# Variants of a minibinder against a SnoaL-like domain-containing protein

The target was a SnoaL-like domain-containing protein from Gammaproteobacteria.

Target sequence: MENKTLDHTLQGAPLWLTNFVLVYQKLSKENLQLLATIYHENVTFIDPLHTVEGFDDLYQYFENLYQNLSACDFVIEEVIWQDSQASLFWTMTYQHPKLNKGKMVTVVGTSHIKGEGDKVIYHRDFLDLGAMLYEQLPILGKLTKWIKTKAAN

Starting binder sequence: MTPRARRMIAAIRRLFGSMKEYVRQNQDRLGLSDDEFDELMSLMYMAEEELIWWVDFMDDMMQN

This is the structural model for those sequences.
């Protein structure tokens, strides 16, 4: 299923970016080897809890992630790019038996990526934690509601 | 467990420790009935453990 707005935005985009988007939209536990086609061997990957240096460690990171999830779907909704940099706006849905009573959880986020040659050499994820609070941290969500309700009066 | 996750857990313990102590010392100033105080304290204890569990779970999911 094609995102026609995304196709228009990527017109004239460098190969490292178009390949990155294409691979990520079809990534699954059965095709993780495709990551080698989009990431530089010396890539730096950063998320809120981890910094991963080098493709071999990045591959293991993704392998561990996909082994632990029951389902995972990643949709890139918008891309803004200039020169050798891009910002991607995405939504990820996934399942884990220990999260949200085993039901799907949604994460909204952005990624800052930088290309070098035909591959991505830098990737940093930013997550919208407020959007995911009640699905992944329901007791903390209840606490914040309790406080807000009491403070409003 | 990564050093970042460990530091995050320590920060969570310090934050919730301070919050619980503030509420204990200020029940009357906060206008909390005994039932409201007990409810708030219970939620803070449970939320602290939930958040620590979540950090450990997320760290383990990416490390294993």
């Amino acid at each position: 299923m094609e995102n026609k707005t995304l196709d228009h935005t990527l017109q004239g985009a460098p190969l490292w970016l178009t390949n990155f988007v294409l691979v990520y939209q079809k990534l699954s536990k059965e095709n993780l080897q495709l990551l080698a086609t989009i990431y530089h061997e010396n890539v730096t990957f950063i998320d809120p809890l981890h910094t991963v240096e080098g493709f071999d460690d990045l591959y293991q990171y993704f392998e561990n992630l996909y082994q632990n999830l029951s389902a995972c779907d990643f949709v890139i909704e918008e891309v803004i790019w200039q020169d050798s940099q891009a910002s991607l706006f995405w939504t990820m849905t996934y399942q884990h038996p220990k999260l949200n009573k085993g039901k799907m959880v949604t994460v909204v986020g952005t990624s800052h990526i930088k290309g070098e040659g035909d591959k991505v050499i830098y990737h940093r994820d930013f997550l919208d934690l407020g959007a995911m609070l009640y699905e992944q941290l329901p007791i903390l969500g209840k606490l914040t509601k309790w406080i807000k309700t009491k403070a409003a009066n | 467990m990564t050093p970042r996750a460990r530091r995050m857990i320590a920060a969570i313990r310090r934050l919730f420790g301070s919050m619980k102590e503030y509420v204990r010392q200020n029940q009357d100033r906060l206008g909390l009935s005994d039932d409201e105080f007990d409810e708030l304290m219970s939620l803070m204890y449970m939320a602290e453990e939930e958040l620590i569990w979540w950090v450990d779970f997320m760290d383990d999911m990416m490390q294993n």

All structures and binding outcomes here were computed, not measured.

## The binder's second helix and its flanks

The first mutant had methionine in place of the binder's Leu40, which lay against the target's Trp146, and tryptophan in place of Leu51, which lay against target Leu137 and Leu140. The model suggested that the pair left affinity higher than before, and this became the working design. Both residues kept those partners, Met40 also reached target Ile147, and binder Phe16 met target Leu143. Fuller hydrophobic packing may have helped, though neither mutation was isolated here.

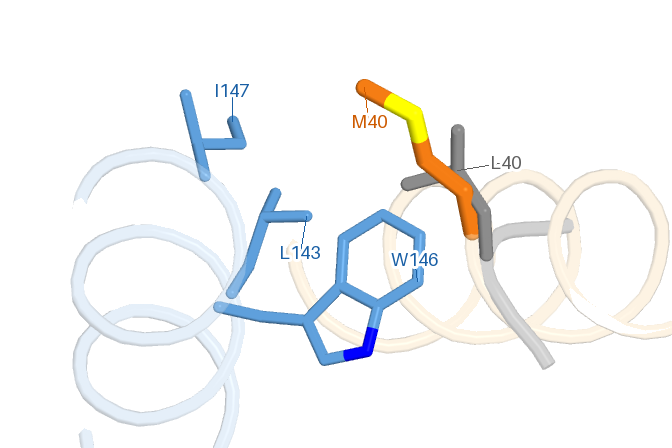
Methionine in place of Leu40 beside target Leu143, Trp146 and Ile147, with the old side chain gray, the new one orange and target residues blue. These views use one predicted model apiece and draw its polar contacts as dashes; the description keeps to bonds found in a majority of the models.

Next came isoleucine in place of Ala5, a first-helix residue grazing target Leu49, and tyrosine in place of Phe57, which rested on target His96, Lys98 and Leu99. By the model's account, these likely diminished binding greatly. No reliable pose emerged to show whether the added bulk or the hydroxyl mattered.

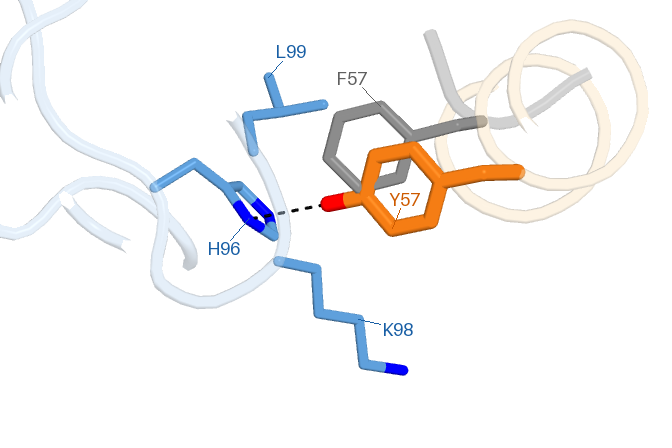
Tyrosine in place of Phe57, near target His96, Lys98 and Leu99.

Valine went in place of Met44, which contacted target Leu143, and aspartate in place of the binder's terminal Asn64, which brushed the target's Asn64, Gln67 and Asn68. With both installed, the binder was predicted to prove far inferior. It could not be placed with confidence; shorter reach at 44 or added negative charge could have been responsible.

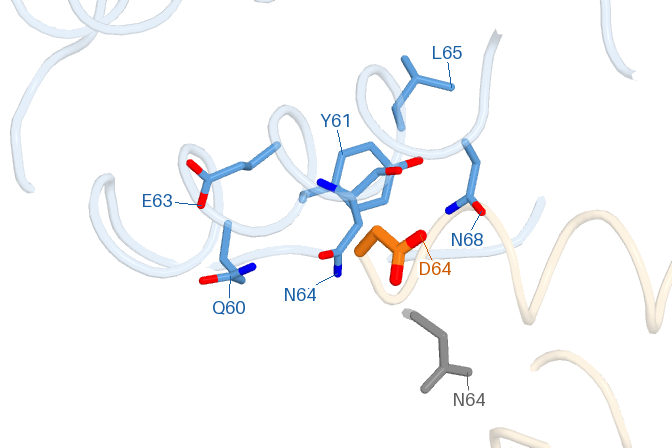
Aspartate in place of binder Asn64, overlaid on the earlier pose near target Glu63, Asn64 and Asn68.

Another mutant had leucine in place of Met40, which touched target Trp146 and Ile147, and asparagine in place of Gln63, which skimmed target Asn64. Modelled affinity fell below that of the working design. Leu40 lost Ile147, Asn63 hydrogen-bonded to target His50, and binder Arg4 shifted its packing from that histidine to target Pro48. Disturbance around His50 may have outweighed the new bond.

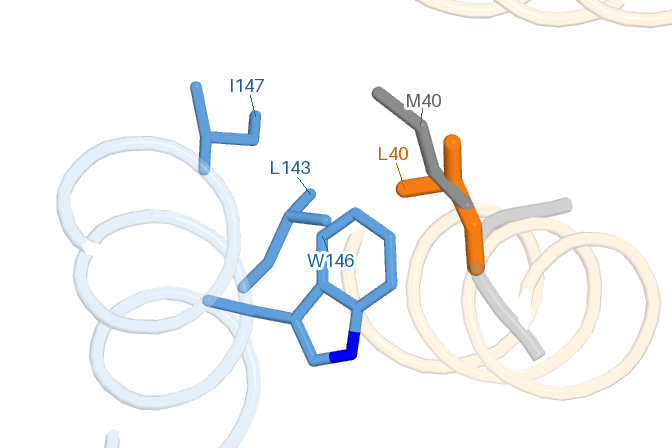
Leucine in place of Met40, beside target Trp146 and Ile147.

## The middle of the interface

Phenylalanine in place of Glu50 came with leucine in place of Asp59. Glu50 had lain along target Leu137, Pro138 and Ile139, hydrogen-bonding to the backbone of Ile139 and Leu140; Asp59 had bonded to target His50. The model indicated a likely severe loss of binding and gave no dependable pose. The glutamate probably capped exposed amides at the start of a target helix, which phenylalanine cannot do.

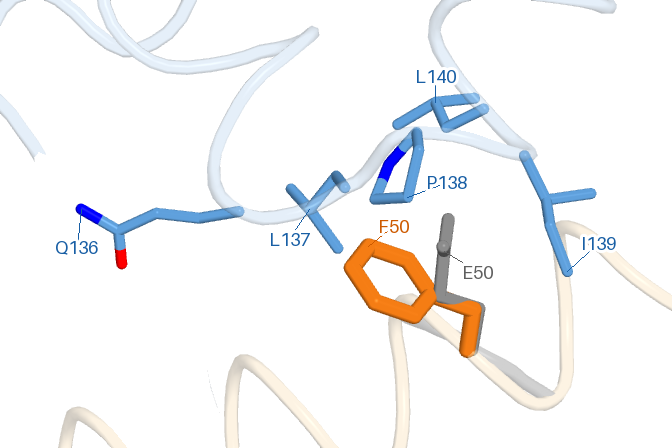
Phenylalanine in place of Glu50, overlaid on the earlier pose by target Leu137 to Leu140.

Leucine in place of Met40, the neighbour of target Trp146 and Ile147, was then paired with asparagine in place of Trp53, which covered target Lys98 and Leu99. So altered, the binder was expected to be much poorer, and its position was uncertain. A small amide would plausibly cover those long side chains less well than an indole.

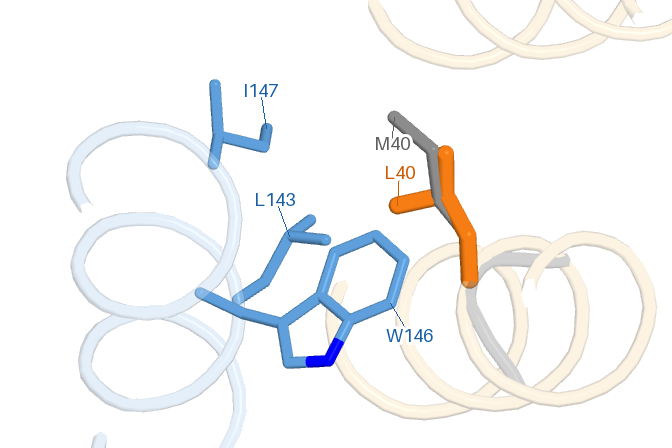
Leucine in place of Met40, overlaid on the earlier pose near target Trp146 and Ile147.

Tyrosine went in place of Glu50, the partner of the target's Ile139 and Leu140 backbone, and threonine in place of Met61, which touched target Asn68 and Leu69 and made a backbone hydrogen bond with Asn68. The model put affinity far lower and settled on no pose. Loss of the carboxylate was again a plausible cause, although threonine also suits helices poorly.

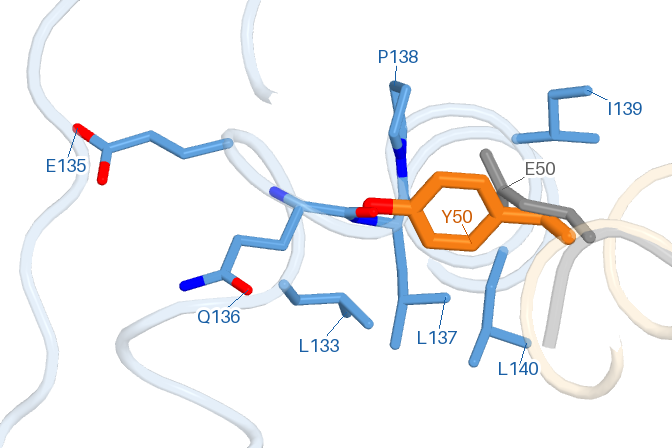
Tyrosine in place of Glu50, overlaid on the earlier pose by target Glu135 to Leu140.

Serine in place of Arg4 accompanied tryptophan in place of Phe57. Arg4 had bonded to the backbone of target Asp47 and Pro48 and leaned on Leu49 and His50, near the target's like-charged Arg124; Phe57 had contacted target His96, Lys98 and Leu99. From what the model said, binding likely weakened sharply. Ser4 kept only Leu49, Trp57 lost Lys98, and binder Met62 lost its backbone bond to target Asn64. Either mutation could have contributed.

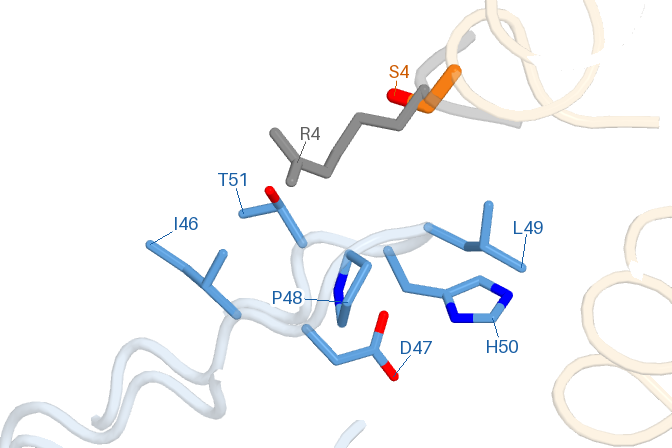
Serine in place of Arg4, beside target Ile46 to Thr51.

Leucine in place of Met40, next to target Trp146 and Ile147, was combined with tyrosine in place of Trp54, which sat against target Met132 and Leu137 and bonded to Gln136. The result was predicted to be an inferior binder. Tyr54 kept those interactions and added packing against target Leu99 and Gln136, but binder Trp53 lost Leu99 and Leu40 lost Ile147. The neighbouring aromatics may have fitted together less well.

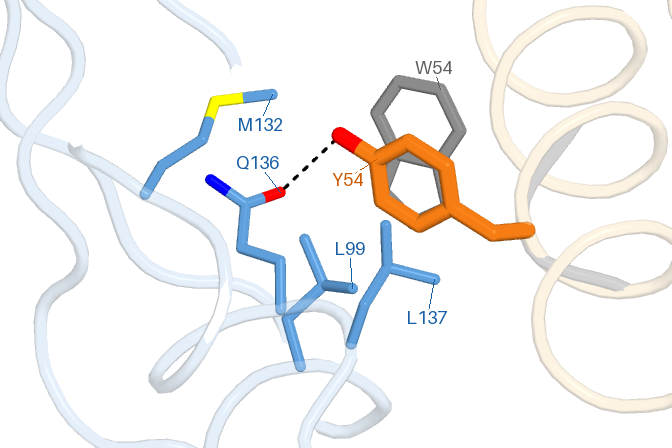
Tyrosine in place of Trp54, among target Leu99, Met132, Gln136 and Leu137.

Proline went in place of Leu43, which nestled among target Lys142, Leu143 and Trp146. The model suggested that this left affinity far lower, with no trustworthy pose. Lacking an amide hydrogen, proline probably disrupted the second helix besides removing leucine's packing.

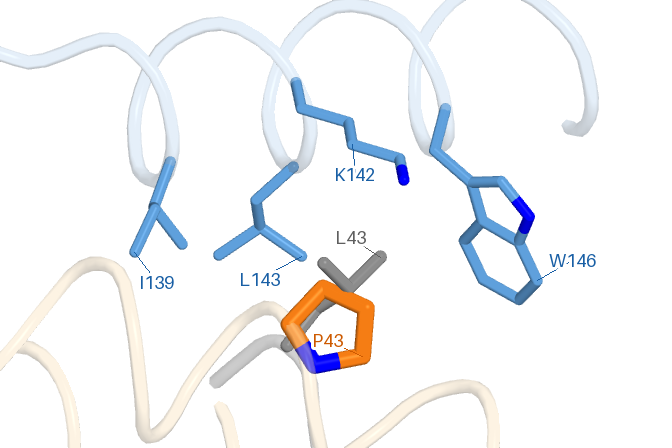
Proline in place of Leu43, overlaid on the earlier pose near target Lys142, Leu143 and Trp146.

Leucine in place of Met19, a first-helix residue just reaching target Leu143, came with tyrosine in place of Trp53, which lay over target Lys98 and Leu99. According to the model, binding likely suffered badly, and the complex was poorly defined. Position 53 may need the full indole, though both mutants there carried a second change.

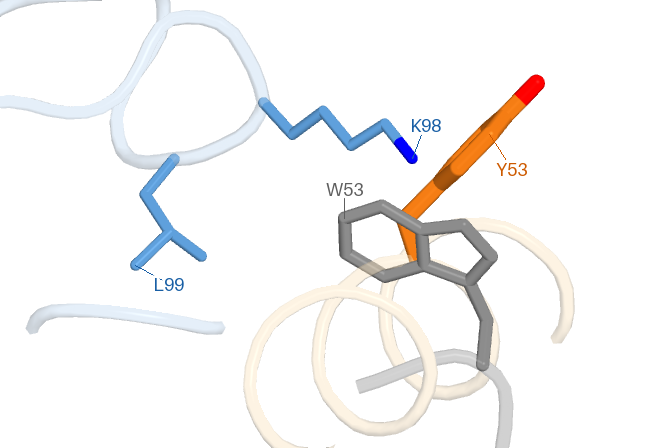
Tyrosine in place of Trp53, beside target Lys98 and Leu99.

## Around the target's Leu49 and Trp146

Valine went in place of Asp59, which hydrogen-bonded to target His50. With valine installed, the binder was predicted to prove superior, and it became the working design. Val59 and binder Met58 both settled against target Leu49, and binder Arg4 against target Pro48. Covering this hydrophobic part of the loop was apparently worth more than the polar bond.

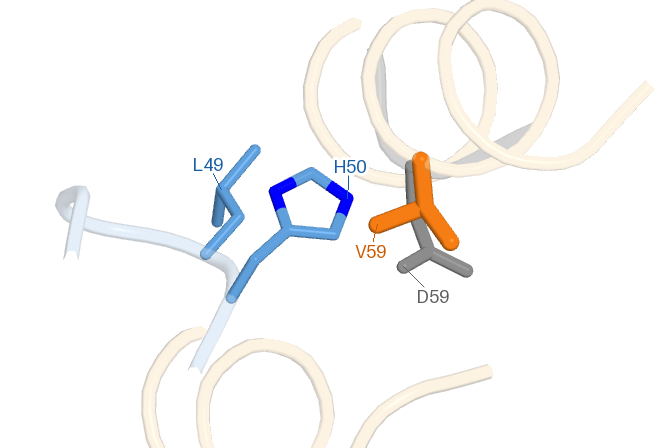
Valine in place of Asp59, beside target Leu49 and His50.

Leucine in place of Met40, still touching target Trp146 and Ile147, was then tried alone. The model left affinity about where it was, and methionine stayed. Leu40 touched only Trp146, so the Ile147 contact seemed dispensable. By inference, Trp51 had supplied the first gain, and the partner mutations had caused the earlier losses involving Leu40.

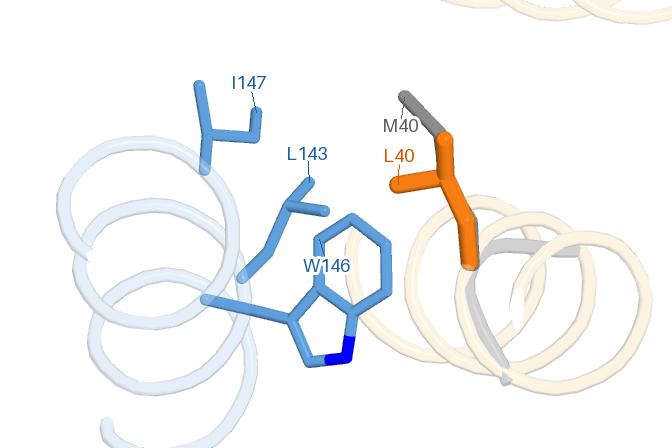
Leucine in place of Met40, near target Leu143, Trp146 and Ile147.

Glycine in place of Met40, on that same Trp146 and Ile147 patch, came with tryptophan in place of Met58, which touched target Leu49. From what the model said, the pair likely enhanced binding, and both were carried forward. Trp58 reached target Leu65 and Tyr94. Gly40 made little contact, but binder Leu32 moved against target Trp146 and Lys150, and binder Glu36 shifted its packing from Trp146 to Lys150. The larger ring, this repacking or both could have explained the gain.

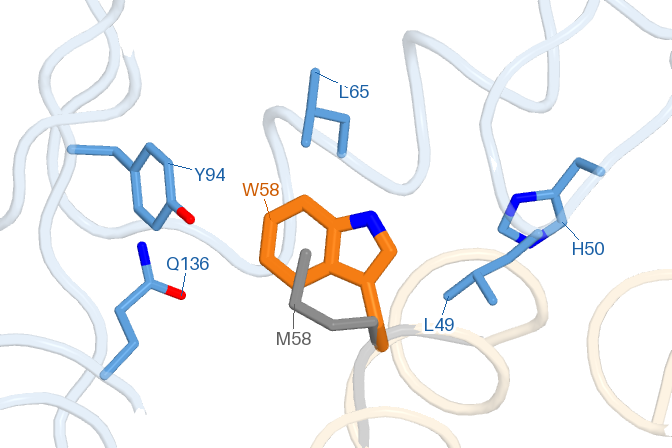
Tryptophan in place of Met58, among target Leu49, Leu65 and Tyr94.

Isoleucine in place of Ala5, at the edge of target Leu49, now appeared alone. The mutant was predicted to be a poorer binder. Ile5 did pack against Leu49, but binder Thr2 lost its bond to that residue's backbone, and binder Arg4 traded packing against Leu49 and His50 for hydrogen bonds to target His50 and Thr51. The extra bulk probably displaced its neighbours.

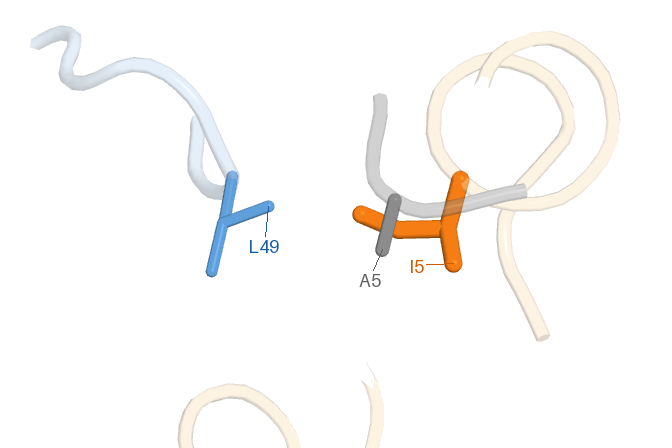
Isoleucine in place of Ala5, beside target Leu49.

Glycine went in place of Thr2, which bonded to the target's Leu49 backbone, and aspartate in place of Glu39, which leaned on target Trp146. Predicted affinity stayed roughly level, and neither was kept. Gly2 made no lasting contact, Asp39 scarcely reached Trp146, and binder Met8 and Val59 slipped off target Pro48 and Leu49, respectively. The contacts did not explain why this cost so little.

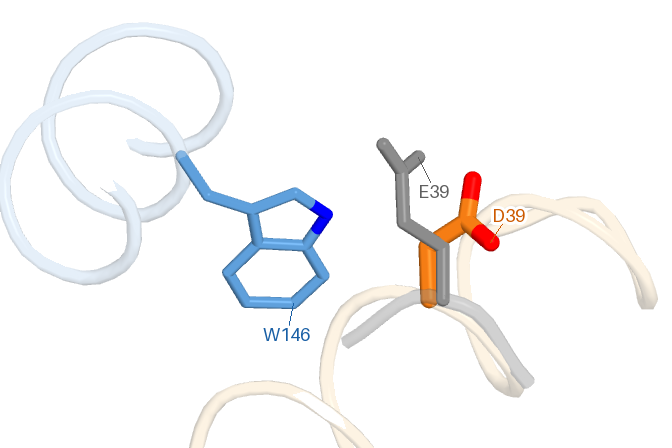
Aspartate in place of Glu39, beside target Trp146.

## Around the target's Gln136 and His50

Glutamine went in place of Trp54, which lay on target Met132 and Leu137 and bonded to Gln136. The model indicated that this likely diminished binding drastically, and it found no convincing pose. Glutamine can still donate a hydrogen bond, so the missing ring was the likelier problem, consistent with the milder loss in the tyrosine mutant.

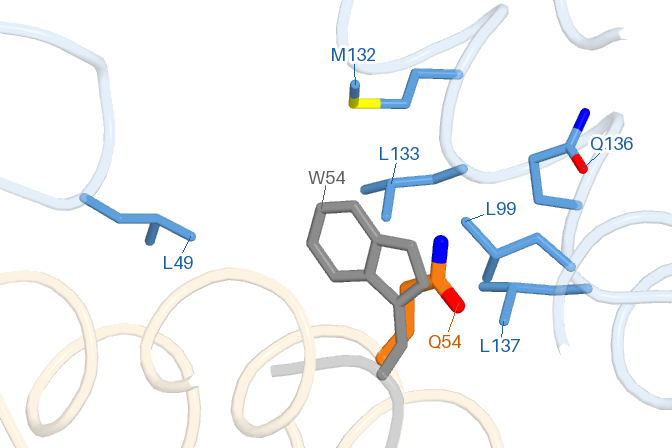
Glutamine in place of Trp54, overlaid on the earlier pose near target Met132, Gln136 and Leu137.

Lysine in place of Glu50, which held the backbone of target Ile139 and Leu140, was paired with arginine in place of Gln63, which grazed target Asn64. With these installed, the binder was expected to prove far inferior, and it could not be reliably positioned. Lysine cannot accept hydrogen bonds from backbone amides, which fitted the capping interpretation, although Glu50 was never mutated alone.

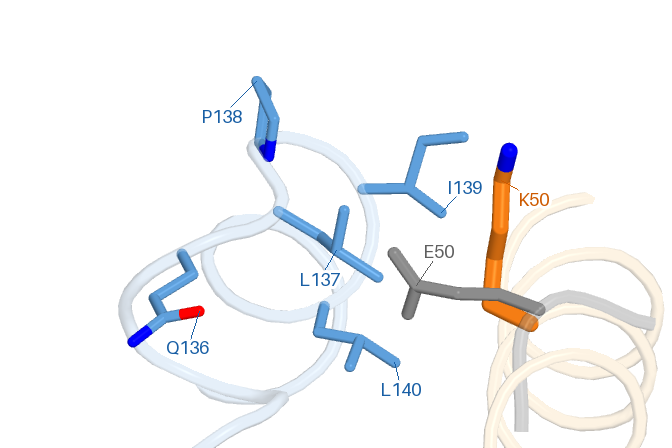
Lysine in place of Glu50, overlaid on the earlier pose by target Gln136 to Leu140.

Histidine went in place of Val59, which touched target Leu49, and arginine in place of Met62, which sat among target His50, Tyr61 and Leu65 and made a backbone bond to target Asn64. The model suggested that the pair left affinity far lower. His59 exchanged Leu49 for a backbone bond with His50. Arg62 kept its packing and formed a salt bridge with target Asp47, but lost the Asn64 bond. Burying polar groups here may have cost more than the new bonds returned.

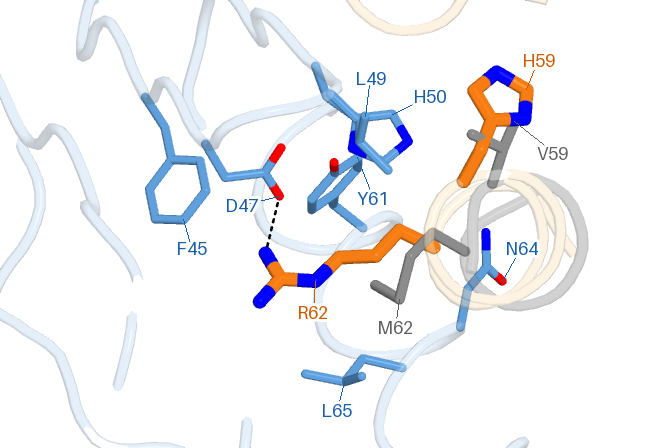
Arginine in place of Met62 and histidine in place of Val59, near target Asp47, Leu49, His50, Tyr61 and Leu65.

## The interface as a whole

The best-ranked design had glycine in place of Leu40, tryptophan in place of both Leu51 and Met58, and valine in place of Asp59. It was predicted to bind far better than the start, with a confidently modelled interface.

Final binder sequence: MTPRARRMIAAIRRLFGSMKEYVRQNQDRLGLSDDEFDEGMSLMYMAEEEWIWWVDFWVDMMQN

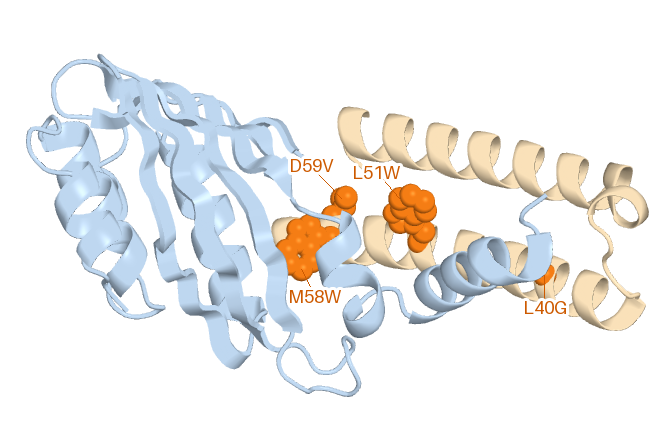
The final complex, with the target pale blue, the binder pale orange and side chains that differ from the start as orange spheres.

The predictions favored an unbroken second helix with a broad hydrophobic face. That meant binder Leu43 against target Leu143 and Trp146, binder Trp51 and Trp54 around target Leu137, and binder Trp53 and Phe57 over target Lys98 and Leu99. Further along, they favored a large aromatic at 58 reaching target Leu65 and Tyr94, a small hydrophobe at 59 beside target Leu49, and methionine at 62. The main polar anchors appeared to be the binder's Glu50 and Arg4, both bonding to target backbone. Several of these preferences rested on paired mutations, while those at 5, 43, 54 and 59 had support from single changes.

Position 40 was tolerant, as were 2 and 39. The predictions disfavored proline at 43, bulk at 5 and smaller side chains at 53 or 54, along with mutants that removed the carboxylate at 50 or put polar side chains at both 59 and 62, even when a salt bridge resulted.